Mutations in a minibinder against a LuxR family transcriptional regulator

The target is a LuxR family transcriptional regulator from Raineyella, possibly a single domain of it.

Target sequence: MANPNVHDMARNLTEKAASEDAGRASHTLYGGHDKALRQTLIVLQEGQELAAHESPGEATLLVLEGRVRVSAGDGEWEGADGDLVPMPPSRHSVAALSDVVMLLTVVK

Starting binder sequence: GLSEAERREIARIARDFFLAVLSKREIRRILRERESMTPDEFFNLLLDVYYGALAAGKSGEATEGFQRVLYSDKSADPAVIELRVEALREAAAQ

A model of the two together, with the target as the first chain:
């Protein structure tokens, strides 16, 4: 079994987001029904967002490309290329300030 | 194990989510593809559907309910896997 390559998958998801006229695509690189750890690669075009949702657990967002803004009830903050952004434990959203590629890691 | 009330509630939550975020064509494709998937592959597909819904602005009650199904302690129960499959079949029939 070959290890997934994040850059190859990011390219595939970026093409999928553009070709399906949705502006978004995702693929879970690690996870499973009996796993606590879940890692999902997400591509958003500029102006798209992950809509507000409750935190499903302890989470980080690694920004592989682009810029994001994380918003929660008590503030907002940004991340860019190479930043590892801890997600708040509260309800939050993630807005794409540019085209972005990001890896979401959640432990439930 | 799961009580009958818990099974009905999980199935309802999953069905409502699938109807809210997937077309019938997409549901039928997932049902066909599932036949060749491991339980982990199927679970990961459902995670992808969930994050796709969030990215599409679909953050309502159905999506929040489905997050709880995906992230609950009972997510590993084999019965929950089959309830999700049943929910897809019900959604496709509507």
């Amino acid at each position: 079994m070959a290890n997934p390559n994040v850059h190859d998958m990011a390219r595939n998801l970026t093409e999928k987001a553009a070709s399906e006229d949705a502006g978004r695509a995702s693929h879970t690189l690690y996870g499973g029904h009996d796993k606590a750890l879940r890692q999902t690669l997400i591509v958003l075009q500029e102006g798209q967002e992950l809509a507000a949702h409750e935190s499903p657990g302890e989470a980080t967002l690694l920004v592989l490309e682009g810029r994001v803004r994380v918003s929660a009830g008590d503030g907002e903050w940004e991340g860019a290329d190479g930043d590892l952004v801890p997600m708040p434990p509260s309800r939050h959203s993630v807005a794409a300030l540019s085209d972005v590629v990001m890896l979401l890691t959640v432990v439930k | 194990g799961l009580s009958e009330a818990e099974r009905r509630e999980i199935a309802r939550i999953a069905r409502d989510f699938f109807l809210a975020v997937l077309s019938k064509r997409e549901i039928r494709r997932i049902l066909r593809e599932r036949e060749s998937m491991t339980p982990d592959e199927f679970f990961n597909l459902l995670l992808d559907v969930y994050y796709g819904a969030l990215a599409a602005g679909k953050s309502g009650e159905a999506t929040e309910g489905f997050q709880r199904v995906l992230y609950s302690d009972k997510s590993a129960d084999p019965a929950v896997i089959e309830l999700r499959v049943e929910a897809l079949r019900e959604a496709a029939a509507q």

All structures and binding outcomes here are predictions from computer models of target and binder together, not measurements.

Q: The starting binder serves as the working design, meaning the best so far. Is the target predicted to be bound less tightly after F43L, in the binder's helix 3?

A: Yes, less tightly, so the mutation is dropped. Phe43 rests against the target's Gly32, His33 and Arg38, whereas leucine reaches only Gly32. The binder's Asp40 also loses its salt bridge to the target's Lys35. A broad aromatic ring probably spans this patch better than a smaller, branched side chain.

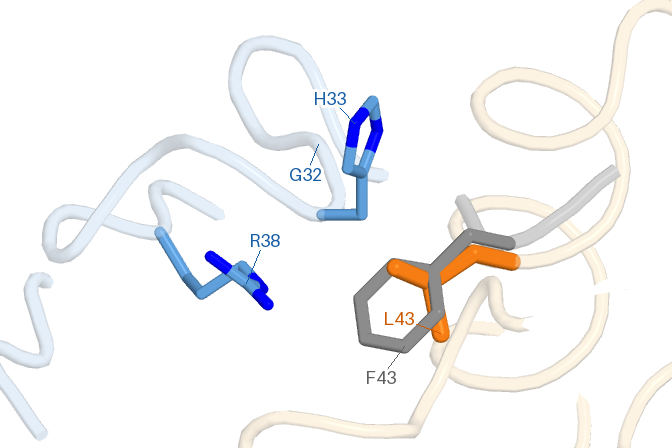
F43L beside target Gly32, His33 and Arg38, with the old side chain gray, the new one orange and target residues blue. The close-ups each come from a single predicted structure, whose polar contacts are dashed; the text goes by what most predictions agree on, which may be fewer bonds.

Q: Does L47Q, in helix 3, do anything to predicted binding?

A: Yes, it strengthens it, and this becomes the working design. Leu47 only leans on the target's Arg38. Glutamine keeps that contact and adds hydrogen bonds to the target's Thr28, Arg38 and Thr40. An amide, which both donates and accepts hydrogen bonds, seems to suit these polar strand residues better than a hydrocarbon does.

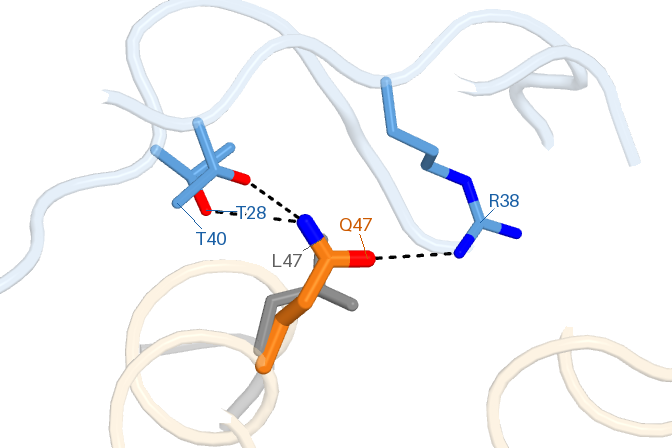
L47Q with target Thr28, Arg38 and Thr40.

Q: Suppose A56V is introduced at the end of helix 3. What happens to binding?

A: Predicted binding decreases, and Ala56 stays. Alanine only grazes the target's Arg24, and valine presses against it more fully. However, the binder's Gln47 and Tyr51 lose close packing with the target's Arg38 and Thr40, respectively. The added bulk may nudge the helix away from more valuable contacts.

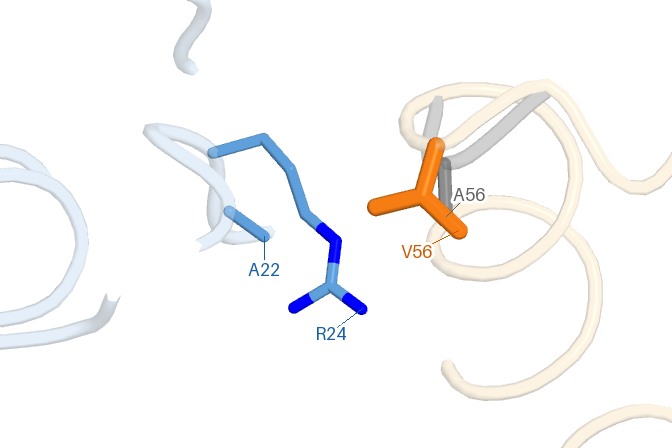
A56V with target Ala22 and Arg24.

Q: Does D48A+Q67S, in helices 3 and 4, bring about stronger binding than the working design's?

A: No, predicted binding weakens greatly, and the pair is discarded. Asp48 hydrogen-bonds to the side chain and backbone of the target's Thr28, and Gln67 to the backbone of its Glu54. Alanine has no polar side chain and serine has little reach, so both anchors may be lost. The mutant cannot be placed reliably on the target, leaving its contacts and each mutation's share unknown.

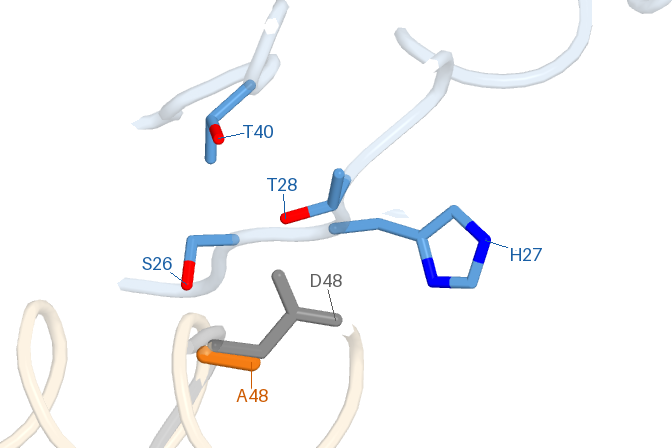
The D48A site with target Ser26, His27, Thr28 and Thr40.

Q: Will the target be held less tightly after D40L+D73Y, in helix 3 and the loop following helix 4?

A: Yes, much less tightly by prediction, and neither mutation is kept. Asp40 hydrogen-bonds to the backbone of the target's His33 and pairs with its Lys35, while Asp73 pairs with its Lys108. Leucine and tyrosine remove the charges facing those lysines, a plausible cause. No dependable model of the complex emerges, and the two effects cannot be separated.

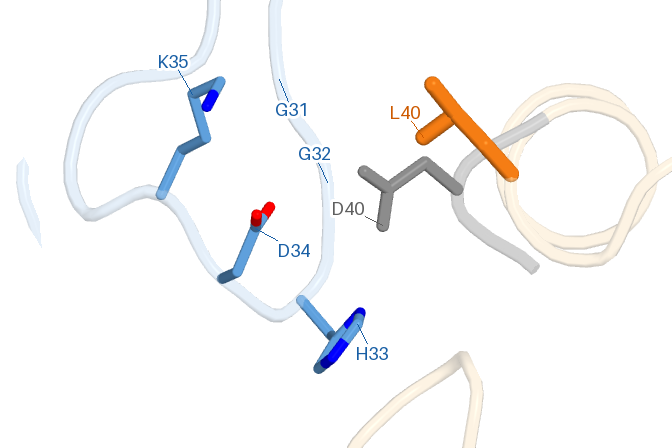
The D40L site with the target loop from Gly31 to Lys35.

Q: Does L54P, late in helix 3, affect binding at all?

A: Yes, it sharply weakens predicted binding and is rejected. Leu54 lies against the target's Leu50 and His53 and forms a backbone hydrogen bond with its Ala51. Proline loses all of this and merely brushes the target's Arg24 as the binder shifts. Its ring lacks leucine's reach and probably distorts the helix too.

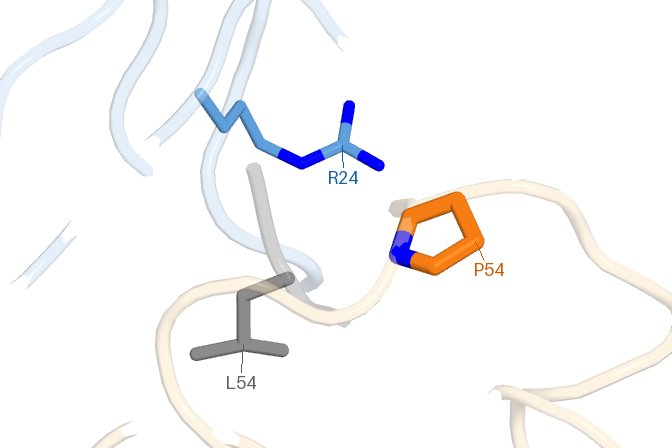
L54P near target Arg24, with the old binder overlaid on the new pose.

Q: Suppose Q47N+D73N goes into helix 3 and the loop after helix 4. What happens?

A: Predicted binding stays about the same, so the working design stands. The shorter Asn47 still hydrogen-bonds to the target's Thr28 and Thr40 but lets go of Arg38. Asn73 replaces the salt bridge to the target's Lys108 with a hydrogen bond. Neutral amides appear tolerable at both sites, although opposing effects could be cancelling.

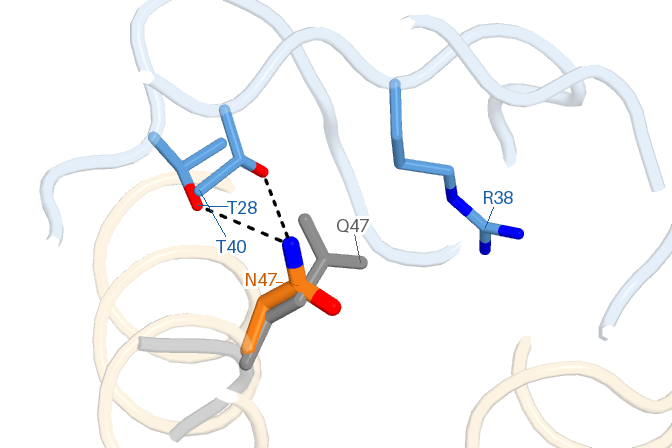
Q47N with target Thr28, Arg38 and Thr40.

Q: Does Q47E, in helix 3, give stronger binding than the working design's?

A: No, predicted binding is far weaker, and Gln47 stays. Glutamate forms a salt bridge with the target's Arg38 and still bonds to Thr28, but loses the hydrogen bond to Thr40. The binder's Tyr51 and Leu54 also part from the target's Ile42 and Leu50, respectively. A carboxylate cannot donate hydrogen bonds and is costly to bury, which may outweigh the new charge pair.

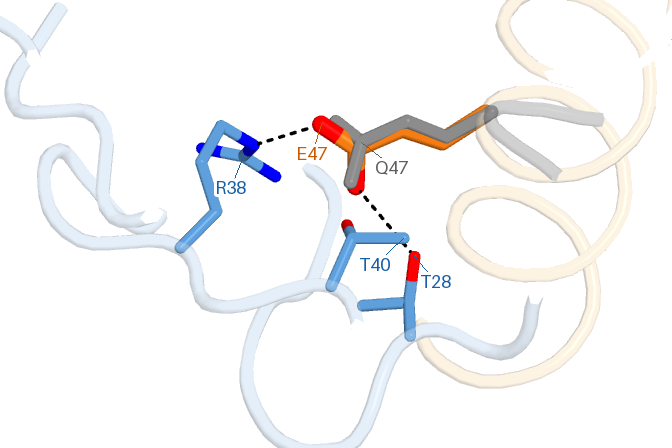
Q47E with target Thr28, Arg38 and Thr40.

Q: Will the target be bound less tightly after D40E+S59A, in helix 3 and the loop that follows it?

A: Yes, the predicted hold is looser, and the pair is dropped. Glu40 keeps the salt bridge to the target's Lys35, but slides from Gly32 to Gly31 and loses the bond to the His33 backbone. Ala59, like the serine, only skims the target's Ala51 and Ala52. The longer acid may fit its loop poorly, though neither mutation is tested alone.

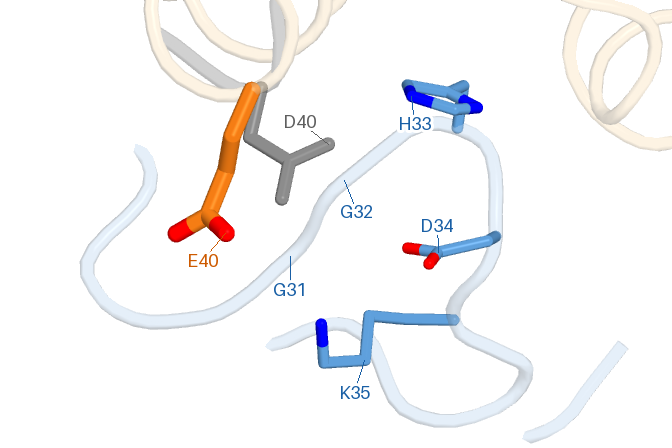
D40E with the target loop from Gly31 to Lys35.

Q: Does L54A, late in helix 3, make any difference to binding?

A: Yes, it greatly weakens predicted binding, so Leu54 remains. Alanine makes only glancing contact with the target's Glu49, Leu50 and Ala51. Leucine's fit against Leu50 and His53 is gone, as is the backbone bond to Ala51. Since proline also fares badly here, the site probably needs a sizeable hydrophobic side chain.

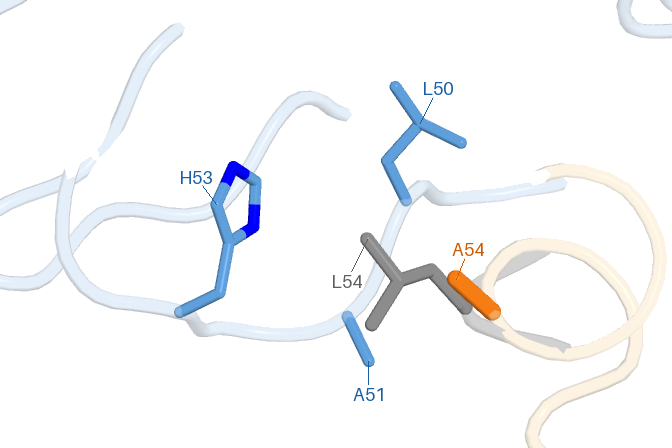
L54A with target Leu50, Ala51 and His53.

Q: If N44Q is introduced in helix 3, what happens to binding?

A: Predicted binding falls steeply, and the mutation is discarded. Asn44 nestles against the target's Thr28 and Gly31 and hydrogen-bonds to the backbone of Gly31 and Gly32. Glutamine keeps the Thr28 contact and the Gly31 bond, but loses the Gly32 bond and the snug fit against Gly31. The amide is unchanged, so the extra length is the likely problem.

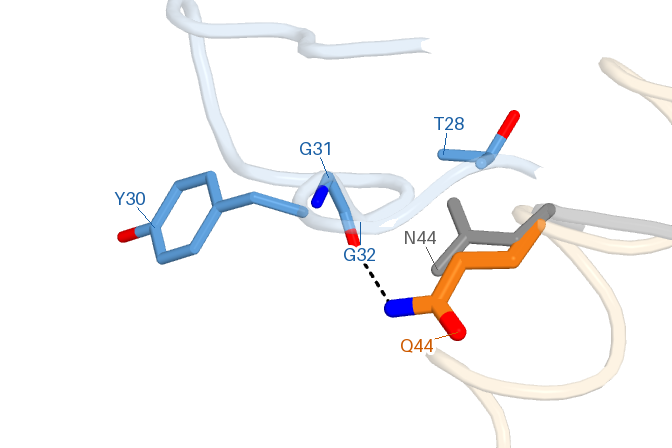
N44Q with target Thr28, Tyr30, Gly31 and Gly32.

Q: Does P39N+E64D, in helices 3 and 4, bring about stronger binding than the working design's?

A: Yes, stronger binding is predicted, and both mutations join L47Q in the working design. Asn39, like the proline, hardly meets the target's His33, and Asp64 preserves the salt bridge to its Arg91. The binder's Ser59 gains hydrogen bonds to the target's Arg91 and Ala52 backbone, and Gln67 settles against the target's Glu54. Some contacts lapse, including the salt bridge from binder Asp40 to target Lys35. The shorter acid may draw this region closer, but neither mutation can be credited alone.

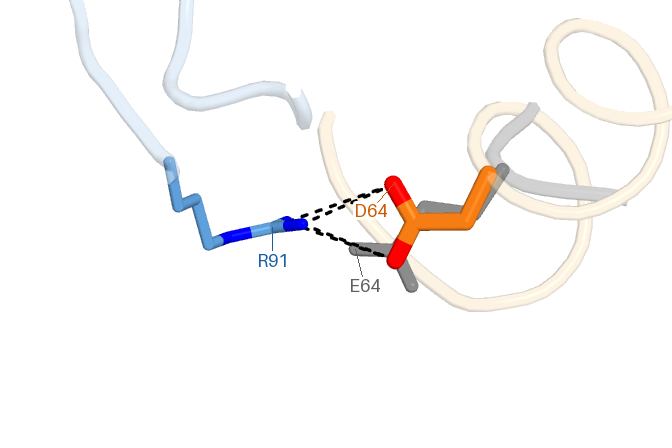
E64D with target Arg91.

Q: Is the target bound less tightly after D48E, in helix 3?

A: Yes, far less tightly in the prediction, so Asp48 stays. Glutamate keeps the bond to the backbone of the target's Thr28 and adds one to His27, but loses those to the Thr28 side chain and to Ser26. In helix 4, the binder's Leu70 and Tyr71 lose links to the target's Arg38 and Val106, respectively. With the charge unchanged, aspartate's shorter reach seems to be what fits this strand.

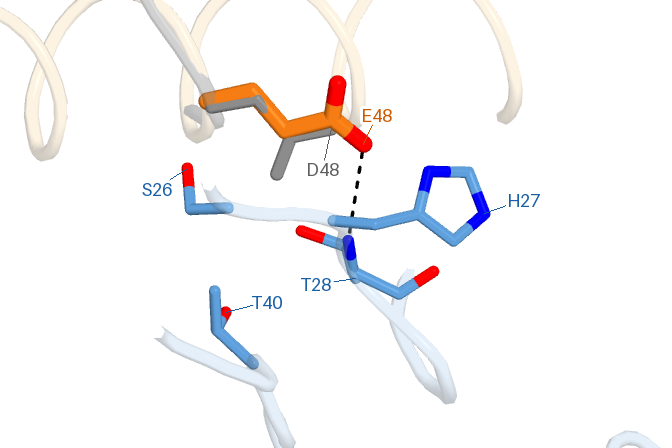
D48E with target Ser26, His27, Thr28 and Thr40.

Q: Does I27K+S75A, in helix 2 and the loop after helix 4, do anything to binding?

A: Yes, it weakens predicted binding and is not kept. Neither isoleucine nor lysine at binder position 27 makes lasting contact with the target, and both serine and alanine at 75 only graze the target's His33. The contacts do not explain the decline.

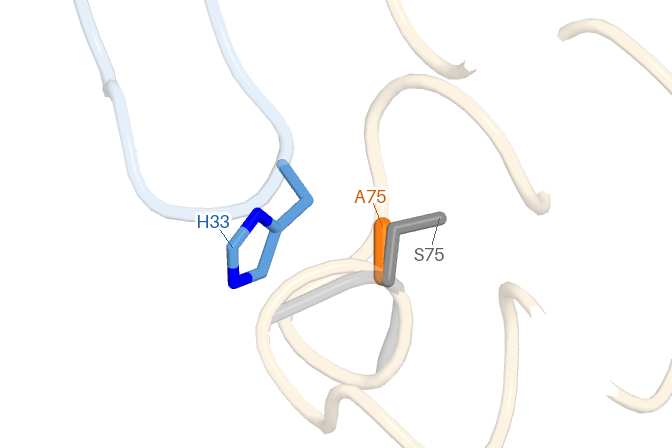
S75A with target His33.

Q: Suppose L83A is made in helix 5. What happens to binding?

A: Predicted binding drops greatly, and Leu83 is retained. Neither side chain engages the target, and the binder's Ala56 and Ser75 actually gain contacts with the target's Arg24 and His33, respectively. The interface offers no explanation, but leucine may help hold the binder's own helices together.

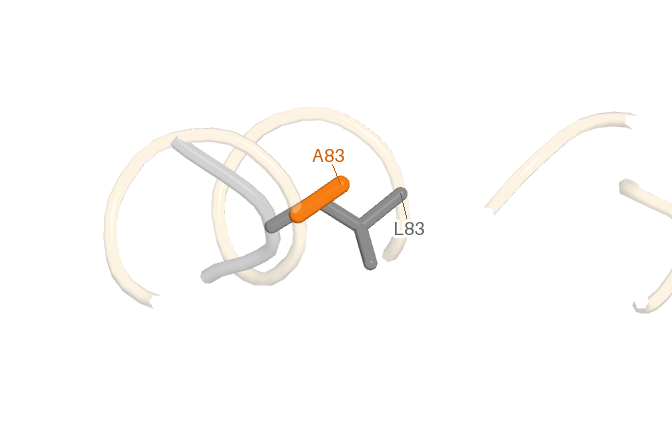
L83A, with no target residue close enough to be drawn.

Q: Does F42Q+A62P, in helices 3 and 4, yield stronger binding than the working design's?

A: No, predicted binding weakens, and the pair is rejected. Neither position holds the target before or after. The binder's Asp40 regains its salt bridge to the target's Lys35, but Asp73 and Ala76 lose their bonds to the target's Lys108 and His33, respectively. Removing an aromatic ring or putting proline in a helix could each disturb the binder's fold.

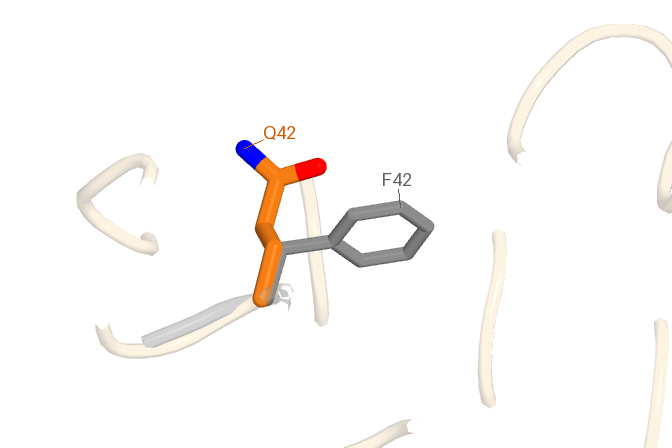
F42Q, with no target residue near enough to be shown.

Q: Will the target be bound less tightly after D40A+F43V, both in helix 3?

A: Yes, the predicted grip is much weaker, and both mutations are dropped. Ala40 loses aspartate's bond to the backbone of the target's His33. Val43 retains only the target's Gly32, giving up His33 and Arg38 just as leucine does. The binder's Gln47 also loses its bond to the target's Thr40. Both smaller side chains may contribute by leaving this patch poorly covered.

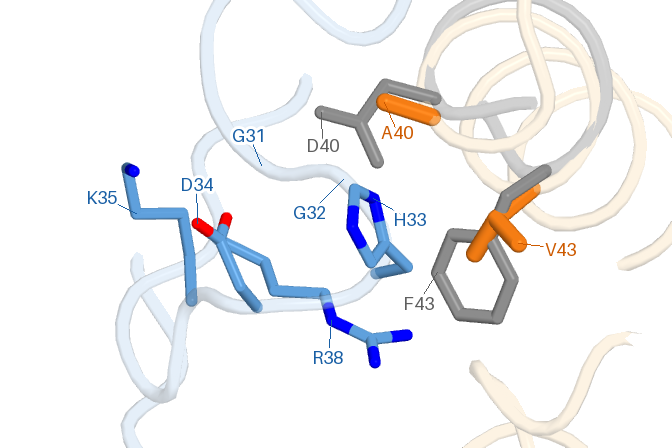
D40A+F43V with target Gly31 to Lys35 and Arg38.

Q: Does S75A by itself, in the loop after helix 4, change binding at all?

A: Yes, it weakens predicted binding, so Ser75 stays. Both side chains sit at the fringe of the target's His33, and the binder's Asp40 even gains a bond to that histidine. The contacts give no clear cause, though the serine hydroxyl may steady its own loop. This mutation could therefore account for the decline with I27K+S75A.

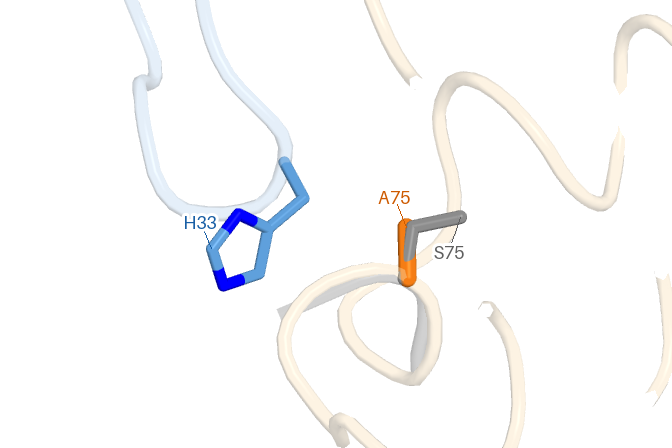
S75A alone, with target His33.

Q: If D73E is introduced in that same loop, what happens to binding?

A: Predicted binding decreases sharply, and Asp73 remains. Aspartate forms a salt bridge with the target's Lys108, whereas glutamate scarcely contacts it. The binder's Ala76 also loses its backbone bond to the target's His33. Since asparagine is tolerated here alongside Q47N, length may matter more than charge.

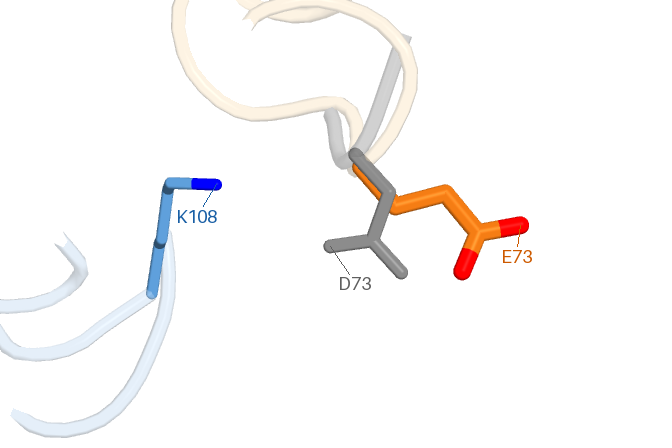
D73E with target Lys108.

The best design overall carries P39N+L47Q+E64D. It is predicted to bind far better than the starting binder, and its interface is modelled with confidence.

Final binder sequence: GLSEAERREIARIARDFFLAVLSKREIRRILRERESMTNDEFFNLLQDVYYGALAAGKSGEATDGFQRVLYSDKSADPAVIELRVEALREAAAQ

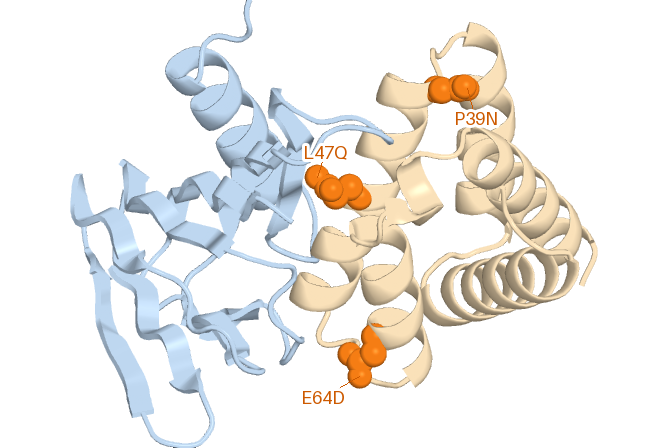
The whole final complex, with the target pale blue, the binder pale orange and side chains that differ from the start as orange spheres.

The predictions favor a binder whose helix 3 meets the target's strands and loops with closely sized side chains. Position 47 wants a neutral amide facing the target's Thr28, Arg38 and Thr40, with glutamine the best supported. Short polar residues suit the neighboring sites: Asp48 at the target's Ser26 to Thr28, Asn44 at its Gly31 and Gly32, and probably Asp40 at its His33. Larger nonpolar groups supply the packing, with Phe43 across the target's Gly32, His33 and Arg38, and Leu54 against its Leu50 and His53. The binder's Tyr51 covers the target's Ile42 and Leu104, and Tyr71 its Arg38, Pro56, Val106 and Lys108, though neither tyrosine is varied.

Beyond helix 3, the favored design sets Asp64 and Ser59 against the target's Arg91, Gln67 against its Glu54, and Asp73 against its Lys108. The predictions argue against lengthening binder residues 44, 48 or 73, placing an acid at 47, shrinking 43 or 54, and adding bulk at 56. They also favor keeping Ser75 and Leu83, which may support the binder's shape despite having little or no contact with the target.